# Side-chain swaps in a minibinder against a Bacteroidota steroid delta-isomerase

The starting design is a 71-residue minibinder with three helices. Its first helix and the following loop lie across the target, a steroid delta-isomerase from Bacteroidota, while the start of its third helix meets a target strand. All structures and effects on binding are computed, and none has been tested experimentally.

Target: MAQESIETIAEKLAQEQLDAYNNRDADAFILPYAENVKVFNFPDQLLYEGRDEMYGLYGRMFSRTPDLHCKLVNRIVLGNTVIDQEEVTIRKEEPPMRAIAIYKIIDGKIAEVYFIRED

Starting design: KEEKTEEELDAEALLADVAGSRRFYNMPRGDPVFASEEEADEFMRLAKGKTVREQAKILLEFARKNKKRRQ

Computed backbone of the complex, before any changes:
């Protein structure tokens, strides 16, 4: 069987976590991530690290925010990198949060995430 | 190990998704964390370079101070 390109794999992983996010499914959400994933605000502010930490944070967020929904506005795929332009509804009574999420895929998992959030 | 309150866990979870966004702190509706735009600006300055765990502790100091003032 033909092997998937690195770009196909990277986009698939980014999409899998987005779909899980929109289902508020923490078990599914963490599967595309590396065990030692690092999550930053761009360029180098570490927010948290570890898939176990992510599971606790997002499990709680999903349980608290039934309206949570991330709209994908645009996506760029280049090699092992996926860049998503997002509009995130946290509470339906509030305007969406606008953001960019940058995913770096290493060894078939999302190993690094960098956020740029609207100031 | 210190036990985290439900309030602290909620703050960490929210910050994991919204840290760095001023929109979270500028919404006029819902429970206020800050008494003013100036307090929100001060939080953003103090939060620079910090993890969500560190930011949550700072955020709760503002929230507790404002609850105290309102009582």
């Amino acid at each position: 069987m033909a092997q998937e390109s690195i770009e196909t794999i990277a986009e698939k992983l980014a999409q899998e976590q987005l779909d899980a996010y929109n289902n508020r499914d923490a078990d599914a959400f963490i599967l595309p991530y590396a065990e030692n994933v690092k999550v930053f605000n761009f360029p180098d502010q570490l927010l948290y690290e570890g898939r176990d930490e992510m599971y606790g944070l997002y499990g709680r967020m999903f349980s608290r925010t039934p309206d949570l929904h991330c709209k994908l506005v645009n996506r760029i795929v280049l090699g092992n990198t996926v860049i998503d332009q997002e509009e995130v509804t946290i509470r339906k009574e509030e305007p969406p949060m606008r953001a960019i999420a940058i995913y770096k895929i290493i060894d078939g998992k999302i190993a690094e995430v960098y956020f740029i959030r609207e100031d | 190990k210190e036990e985290k309150t439900e309030e602290e866990l909620d703050a960490e979870a929210l910050l994991a998704d919204v840290a760095g966004s001023r929109r979270f702190y500028n919404m006029p509706r819902g429970d206020p964390v800050f008494a003013s735009e100036e307090e929100a600006d001060e939080f953003m300055r103090l939060a620079k370079g910090k993890t969500v765990r560190e930011q949550a502790k700072i955020l709760l100091e503002f929230a507790r101070k404002n609850k105290k003032r309102r009582q």

Each variant is built on and compared with the running best, initially the starting design. Swaps always refer to binder residues.

## D17→S/V52→L

D17 hydrogen-bonds to target Y21 and Y58, and V52 rests against target L47 and Y48. Predicted affinity falls. S17 touches target M61 but seems too short to reach the tyrosines, while L52 trades side-chain contact with target L47 for L57. Either swap could be responsible.

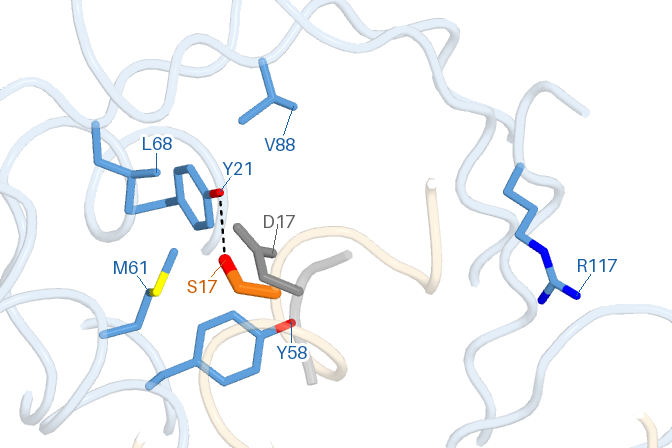
D17→S near target Y21, Y58 and M61, with the old side chain gray, the new one orange and target residues blue. Each close-up shows one of several predicted models, with close polar atoms joined by dashes; the text counts only contacts that most of the models share.

## K50→R/V52→L

K50 makes a backbone hydrogen bond with target Q45, close to V52's strand contact. This pair is expected to hurt. R50 keeps that bond, but L52 shifts as before, and binder A19 again loses its bond to target N41. The larger leucine may displace the binder.

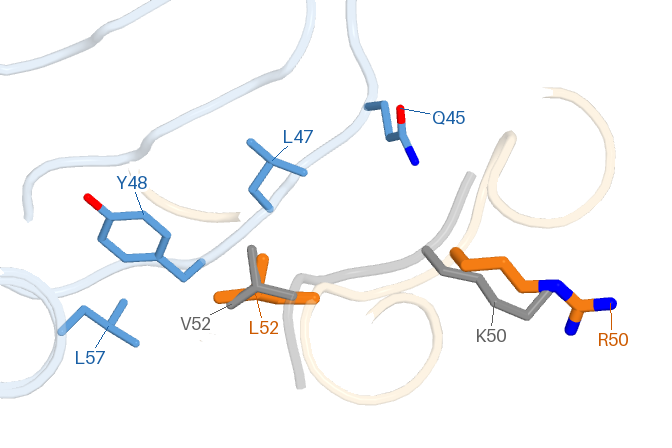
V52→L and K50→R beside target Q45, L47, Y48 and L57.

## L9→P/L14→H/K50→S/V52→L

L9 leans on target R60 and L14 on target M61, while K50 and V52 hold the strand. The variant is far less likely to bind, by the model, and has no reliable placement. Proline interrupts helical hydrogen bonding, making it one suspect among four.

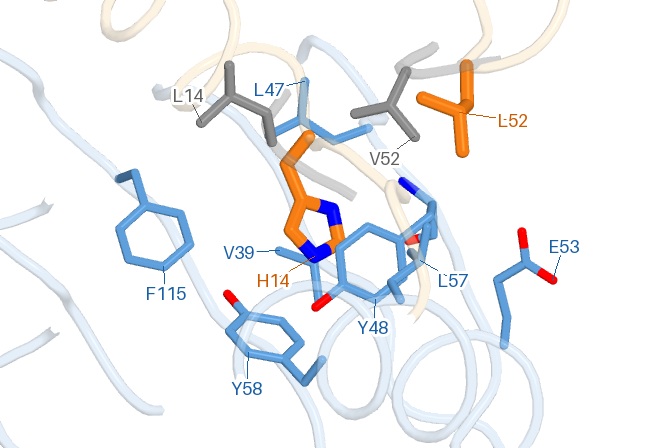
V52→L and L14→H overlaid on the earlier pose, with target L47, Y48 and L57.

## D10→F/M27→Y/V52→T/R53→Q

D10 forms salt bridges with target R60 and R64, and binder R53 with target E53. V52 adjoins the strand, and M27 has no steady partner. Predicted affinity falls sharply, leaving the binding arrangement uncertain. Removing charge pairs at two separate sites plausibly contributes.

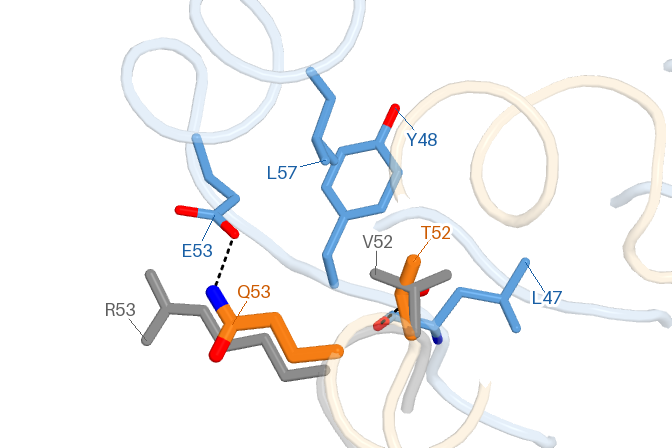
V52→T and R53→Q near target L47, Y48 and E53.

## L9→Q/R53→L

These swaps replace the leucine against target R60 and the arginine paired with target E53. Together they are predicted to be severely damaging, and no dependable pose emerges. Glutamine may cover the arginine's hydrocarbon stem poorly, and leucine cannot form a salt bridge.

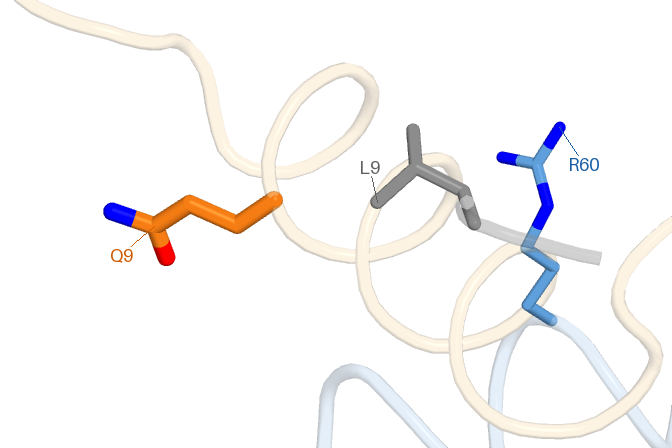
L9→Q superposed on the earlier pose, beside target R60.

## E12→R/D17→M/M27→A/R53→Q

E12 grazes target L57 and M27 lacks a regular contact, whereas D17 bonds to the target tyrosines and R53 pairs with target E53. The swaps are expected to hurt greatly. The model cannot settle on a complex, perhaps because both polar anchors are gone.

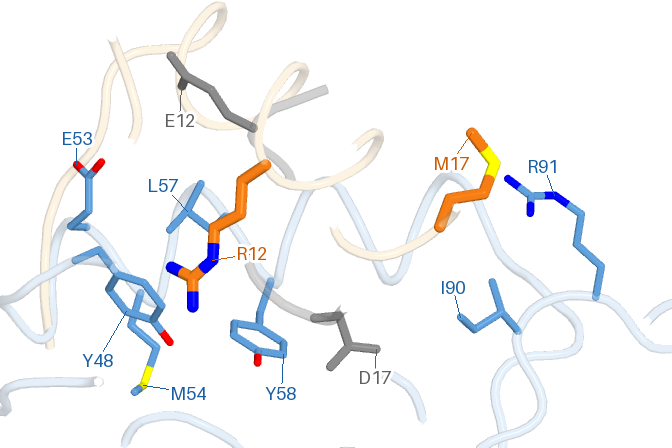
D17→M and E12→R laid onto the earlier pose, near target E53, L57 and Y58.

## D10→E/L14→K

D10 pairs with target R60 and R64, and L14 touches target M61. Binding becomes much less likely, by the model, with no trustworthy pose. Glutamate keeps the charge but alters its reach, and lysine brings charge to a nonpolar contact; either could matter.

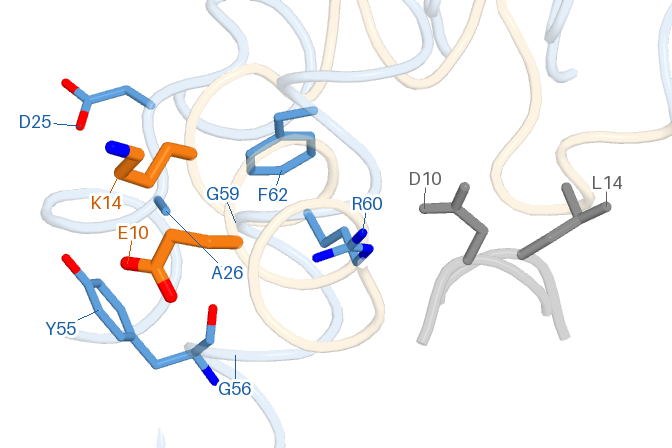
D10→E and L14→K overlaid on the earlier pose, with target Y55, R60 and F62.

## V18→I/M27→E

V18 nestles against target I90 and M97, while M27 has no consistent partner. Predicted affinity falls steeply, and the binder's position becomes unclear. The original contacts do not explain so large an effect.

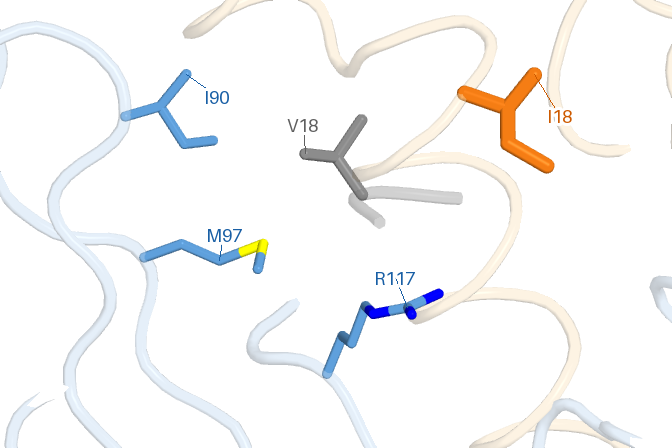
V18→I superposed on the earlier pose, near target I90, M97 and R117.

## E6→R/L9→R/A19→S/K50→R

E6 pairs with target R60 and R64, and L9 touches R60. A19 makes backbone bonds with target N41 and R117, and K50 with target Q45. The combination is predicted to be highly damaging and yields no credible placement. Repulsion between the new helix arginines and the target's is a likely contributor.

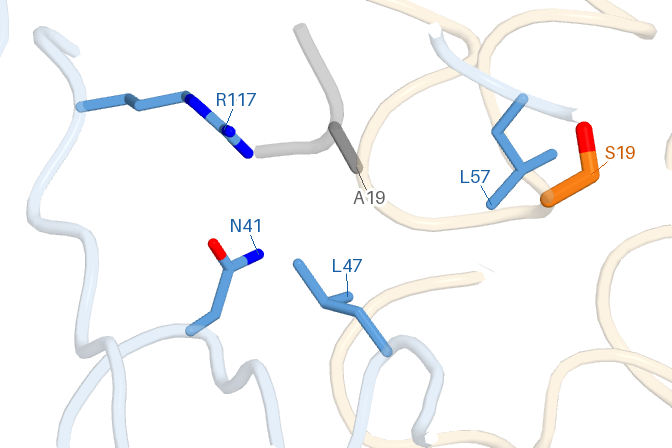
A19→S laid onto the earlier pose, among target N41, L47 and R117.

## V18→F/R23→M/M27→N/P28→M

V18 contacts target I90 and M97. R23 lies against target P95 and M97 and hydrogen-bonds to the nearby backbone, while M27 and P28 make no lasting contact. Predicted affinity rises, and this becomes the running best.

F18 additionally reaches target M61 and V88, probably filling the hydrophobic pocket more fully. M23 retains only target P95, but N27 and M28 make backbone bonds with target R91, and M28 meets target R64. No single swap can take the credit.

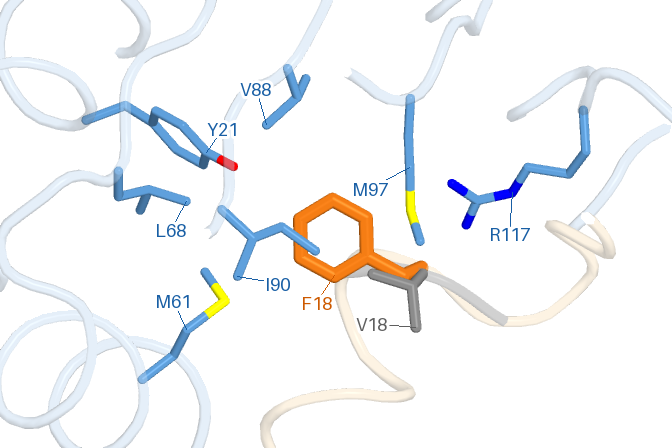
V18→F among target M61, V88, I90 and M97.

## E37→D/K68→A

E37 in the second helix and K68 in the third have no steady target contacts. The variant is less likely to bind, by the model. Neither replacement gains a partner, but binder M28 loses its bond to target R91, and binder E12 approaches the like-charged target E53. Any cause appears indirect.

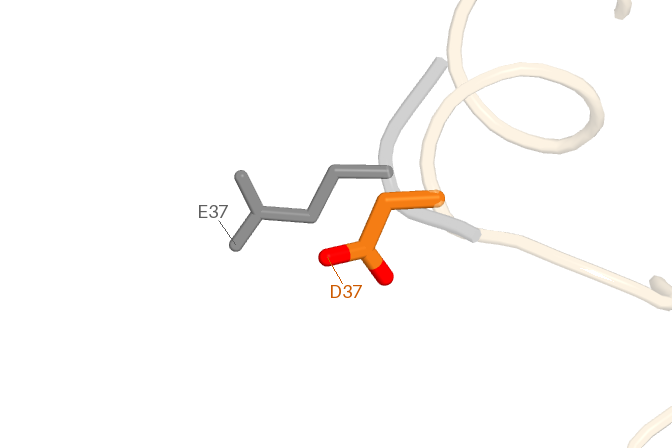
E37→D, with no target residue close enough to draw.

## L59→Y/K65→R

Both third-helix residues lack regular contact with the target. The swaps are predicted to be tolerated, with essentially no change, and are not kept. Y59 and R65 also find no partner, which probably explains their neutrality.

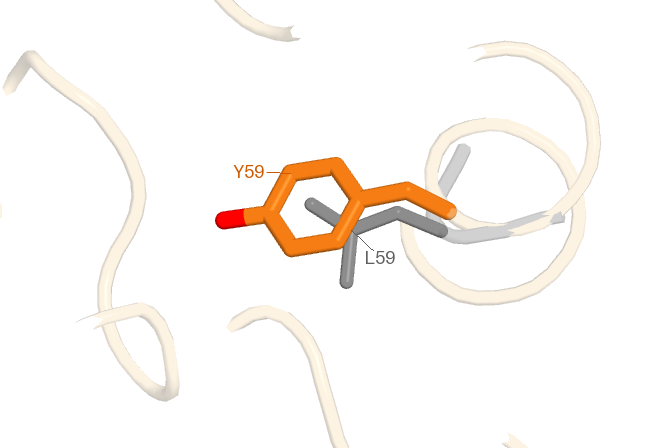
L59→Y, with no target residue within drawing range.

## F24→L/L59→Y

Neither F24, in the loop, nor L59 touches the target consistently. This pair is expected to help, and both swaps carry forward. L24 now meets target M97, and binder M28 gains target M61. Since Y59 still has no partner and appeared in the preceding neutral variant, a better-fitting leucine is the likelier cause.

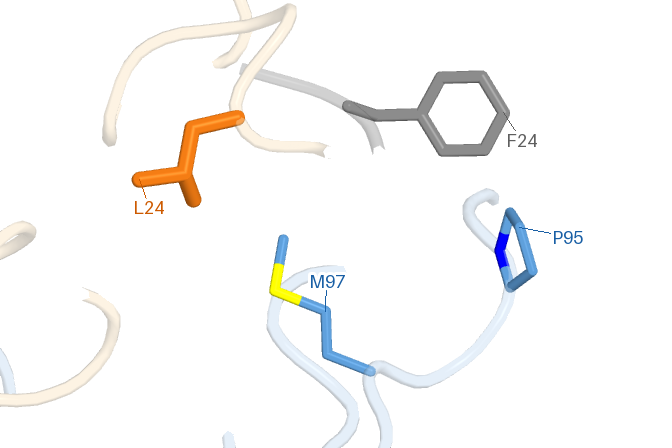
F24→L beside target P95 and M97.

## L14→Y/N26→K

In the running best, L14 only brushes target I90, and N26 hydrogen-bonds to target E94. Predicted affinity rises, and both swaps are kept. Y14 settles against target I90, and K26 forms a salt bridge with target E94. Added contact area and complementary charge may both contribute.

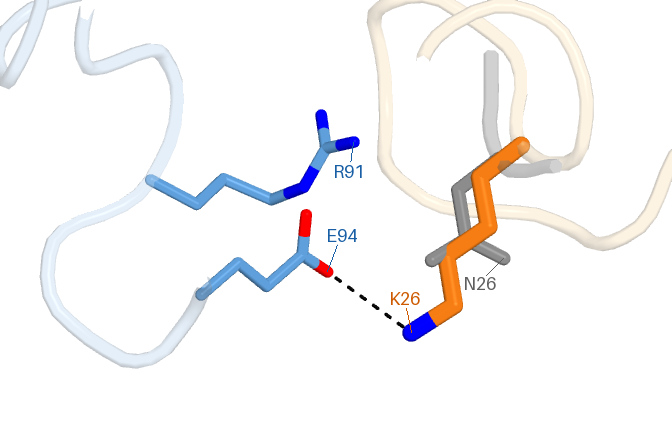
N26→K near target R91 and E94.

## A16→G/R53→P

A16 fits against target Y48 and L57, and binder R53 pairs with target E53. The swaps are predicted to be damaging. G16 and P53 only skim the target, so the lost methyl group and salt bridge are plausible causes, as is weakened helical structure.

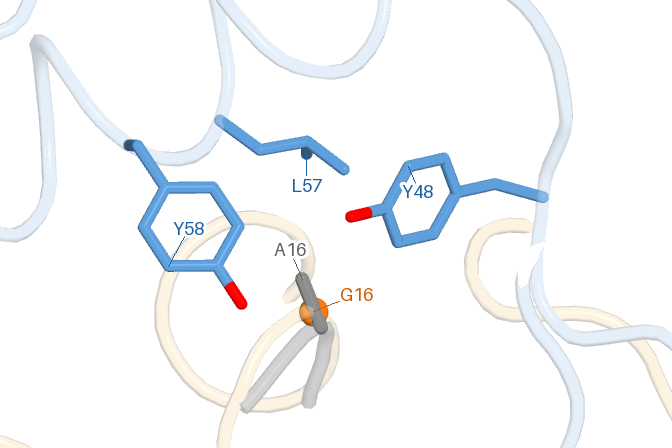
A16→G beside target Y48, L57 and Y58.

## L9→E/Y14→I/T51→F/Q55→Y

L9 rests on target R60 and Y14 on target I90, while T51 and Q55 lightly touch the target strand around L47. Predicted affinity falls drastically, and no convincing pose remains. Two nonpolar contacts are altered and two bulky rings may crowd the strand, but these effects cannot be separated.

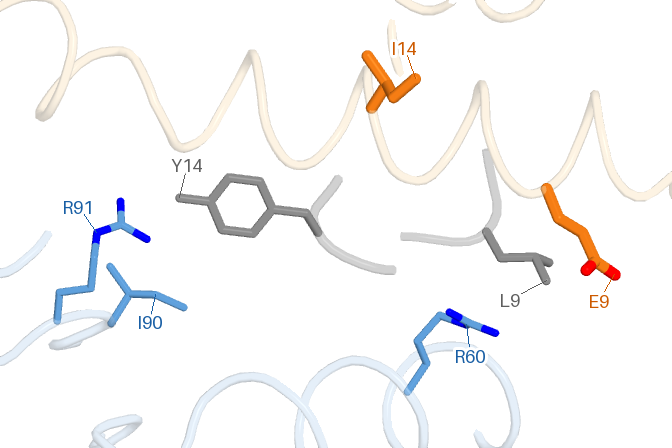
Y14→I and L9→E overlaid on the earlier pose, with target R60, I90 and R91.

## The resulting design and the target's preferences

The overall best carries L14→Y/V18→F/R23→M/F24→L/N26→K/M27→N/P28→M/L59→Y. It is far more likely to bind than the start, by the model, and its interface is confidently predicted.

Final design: KEEKTEEELDAEAYLADFAGSRMLYKNMRGDPVFASEEEADEFMRLAKGKTVREQAKIYLEFARKNKKRRQ

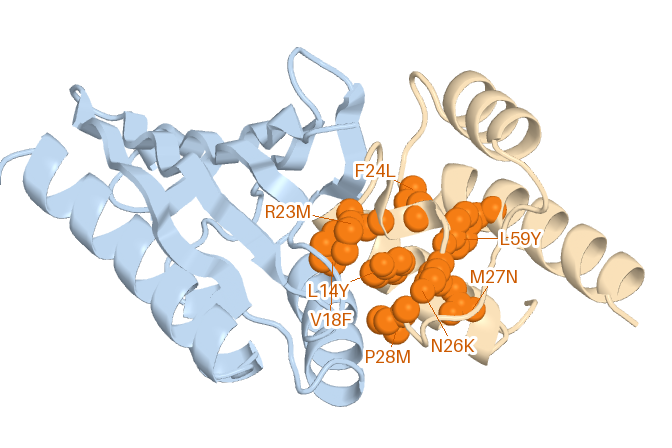
The final complex, with the target pale blue, the binder pale orange and side chains that differ from the start as orange spheres.

The predictions favor a hydrophobic center, with binder F18 against target M61, V88, I90 and M97, flanked by Y14 and nonpolar loop residues such as M23, L24 and M28. Binder D17 supplies hydrogen bonds to target Y21 and Y58. Around this center they favor complementary charges: acids at binder positions 6 and 10 for target R60 and R64, lysine at 26 for target E94, and arginine at 53 for target E53.

They also favor retaining binder L9, the compact A16 and V52, and the backbone bonds to target N41, Q45, L47, R91 and R117. Because every variant combines swaps, individual preferences remain inferences. The changes to avoid, on these predictions, are positive charge facing target R60 and R64, proline or glycine at helical contacts, leucine at binder position 52, and loss of binder D17 or R53.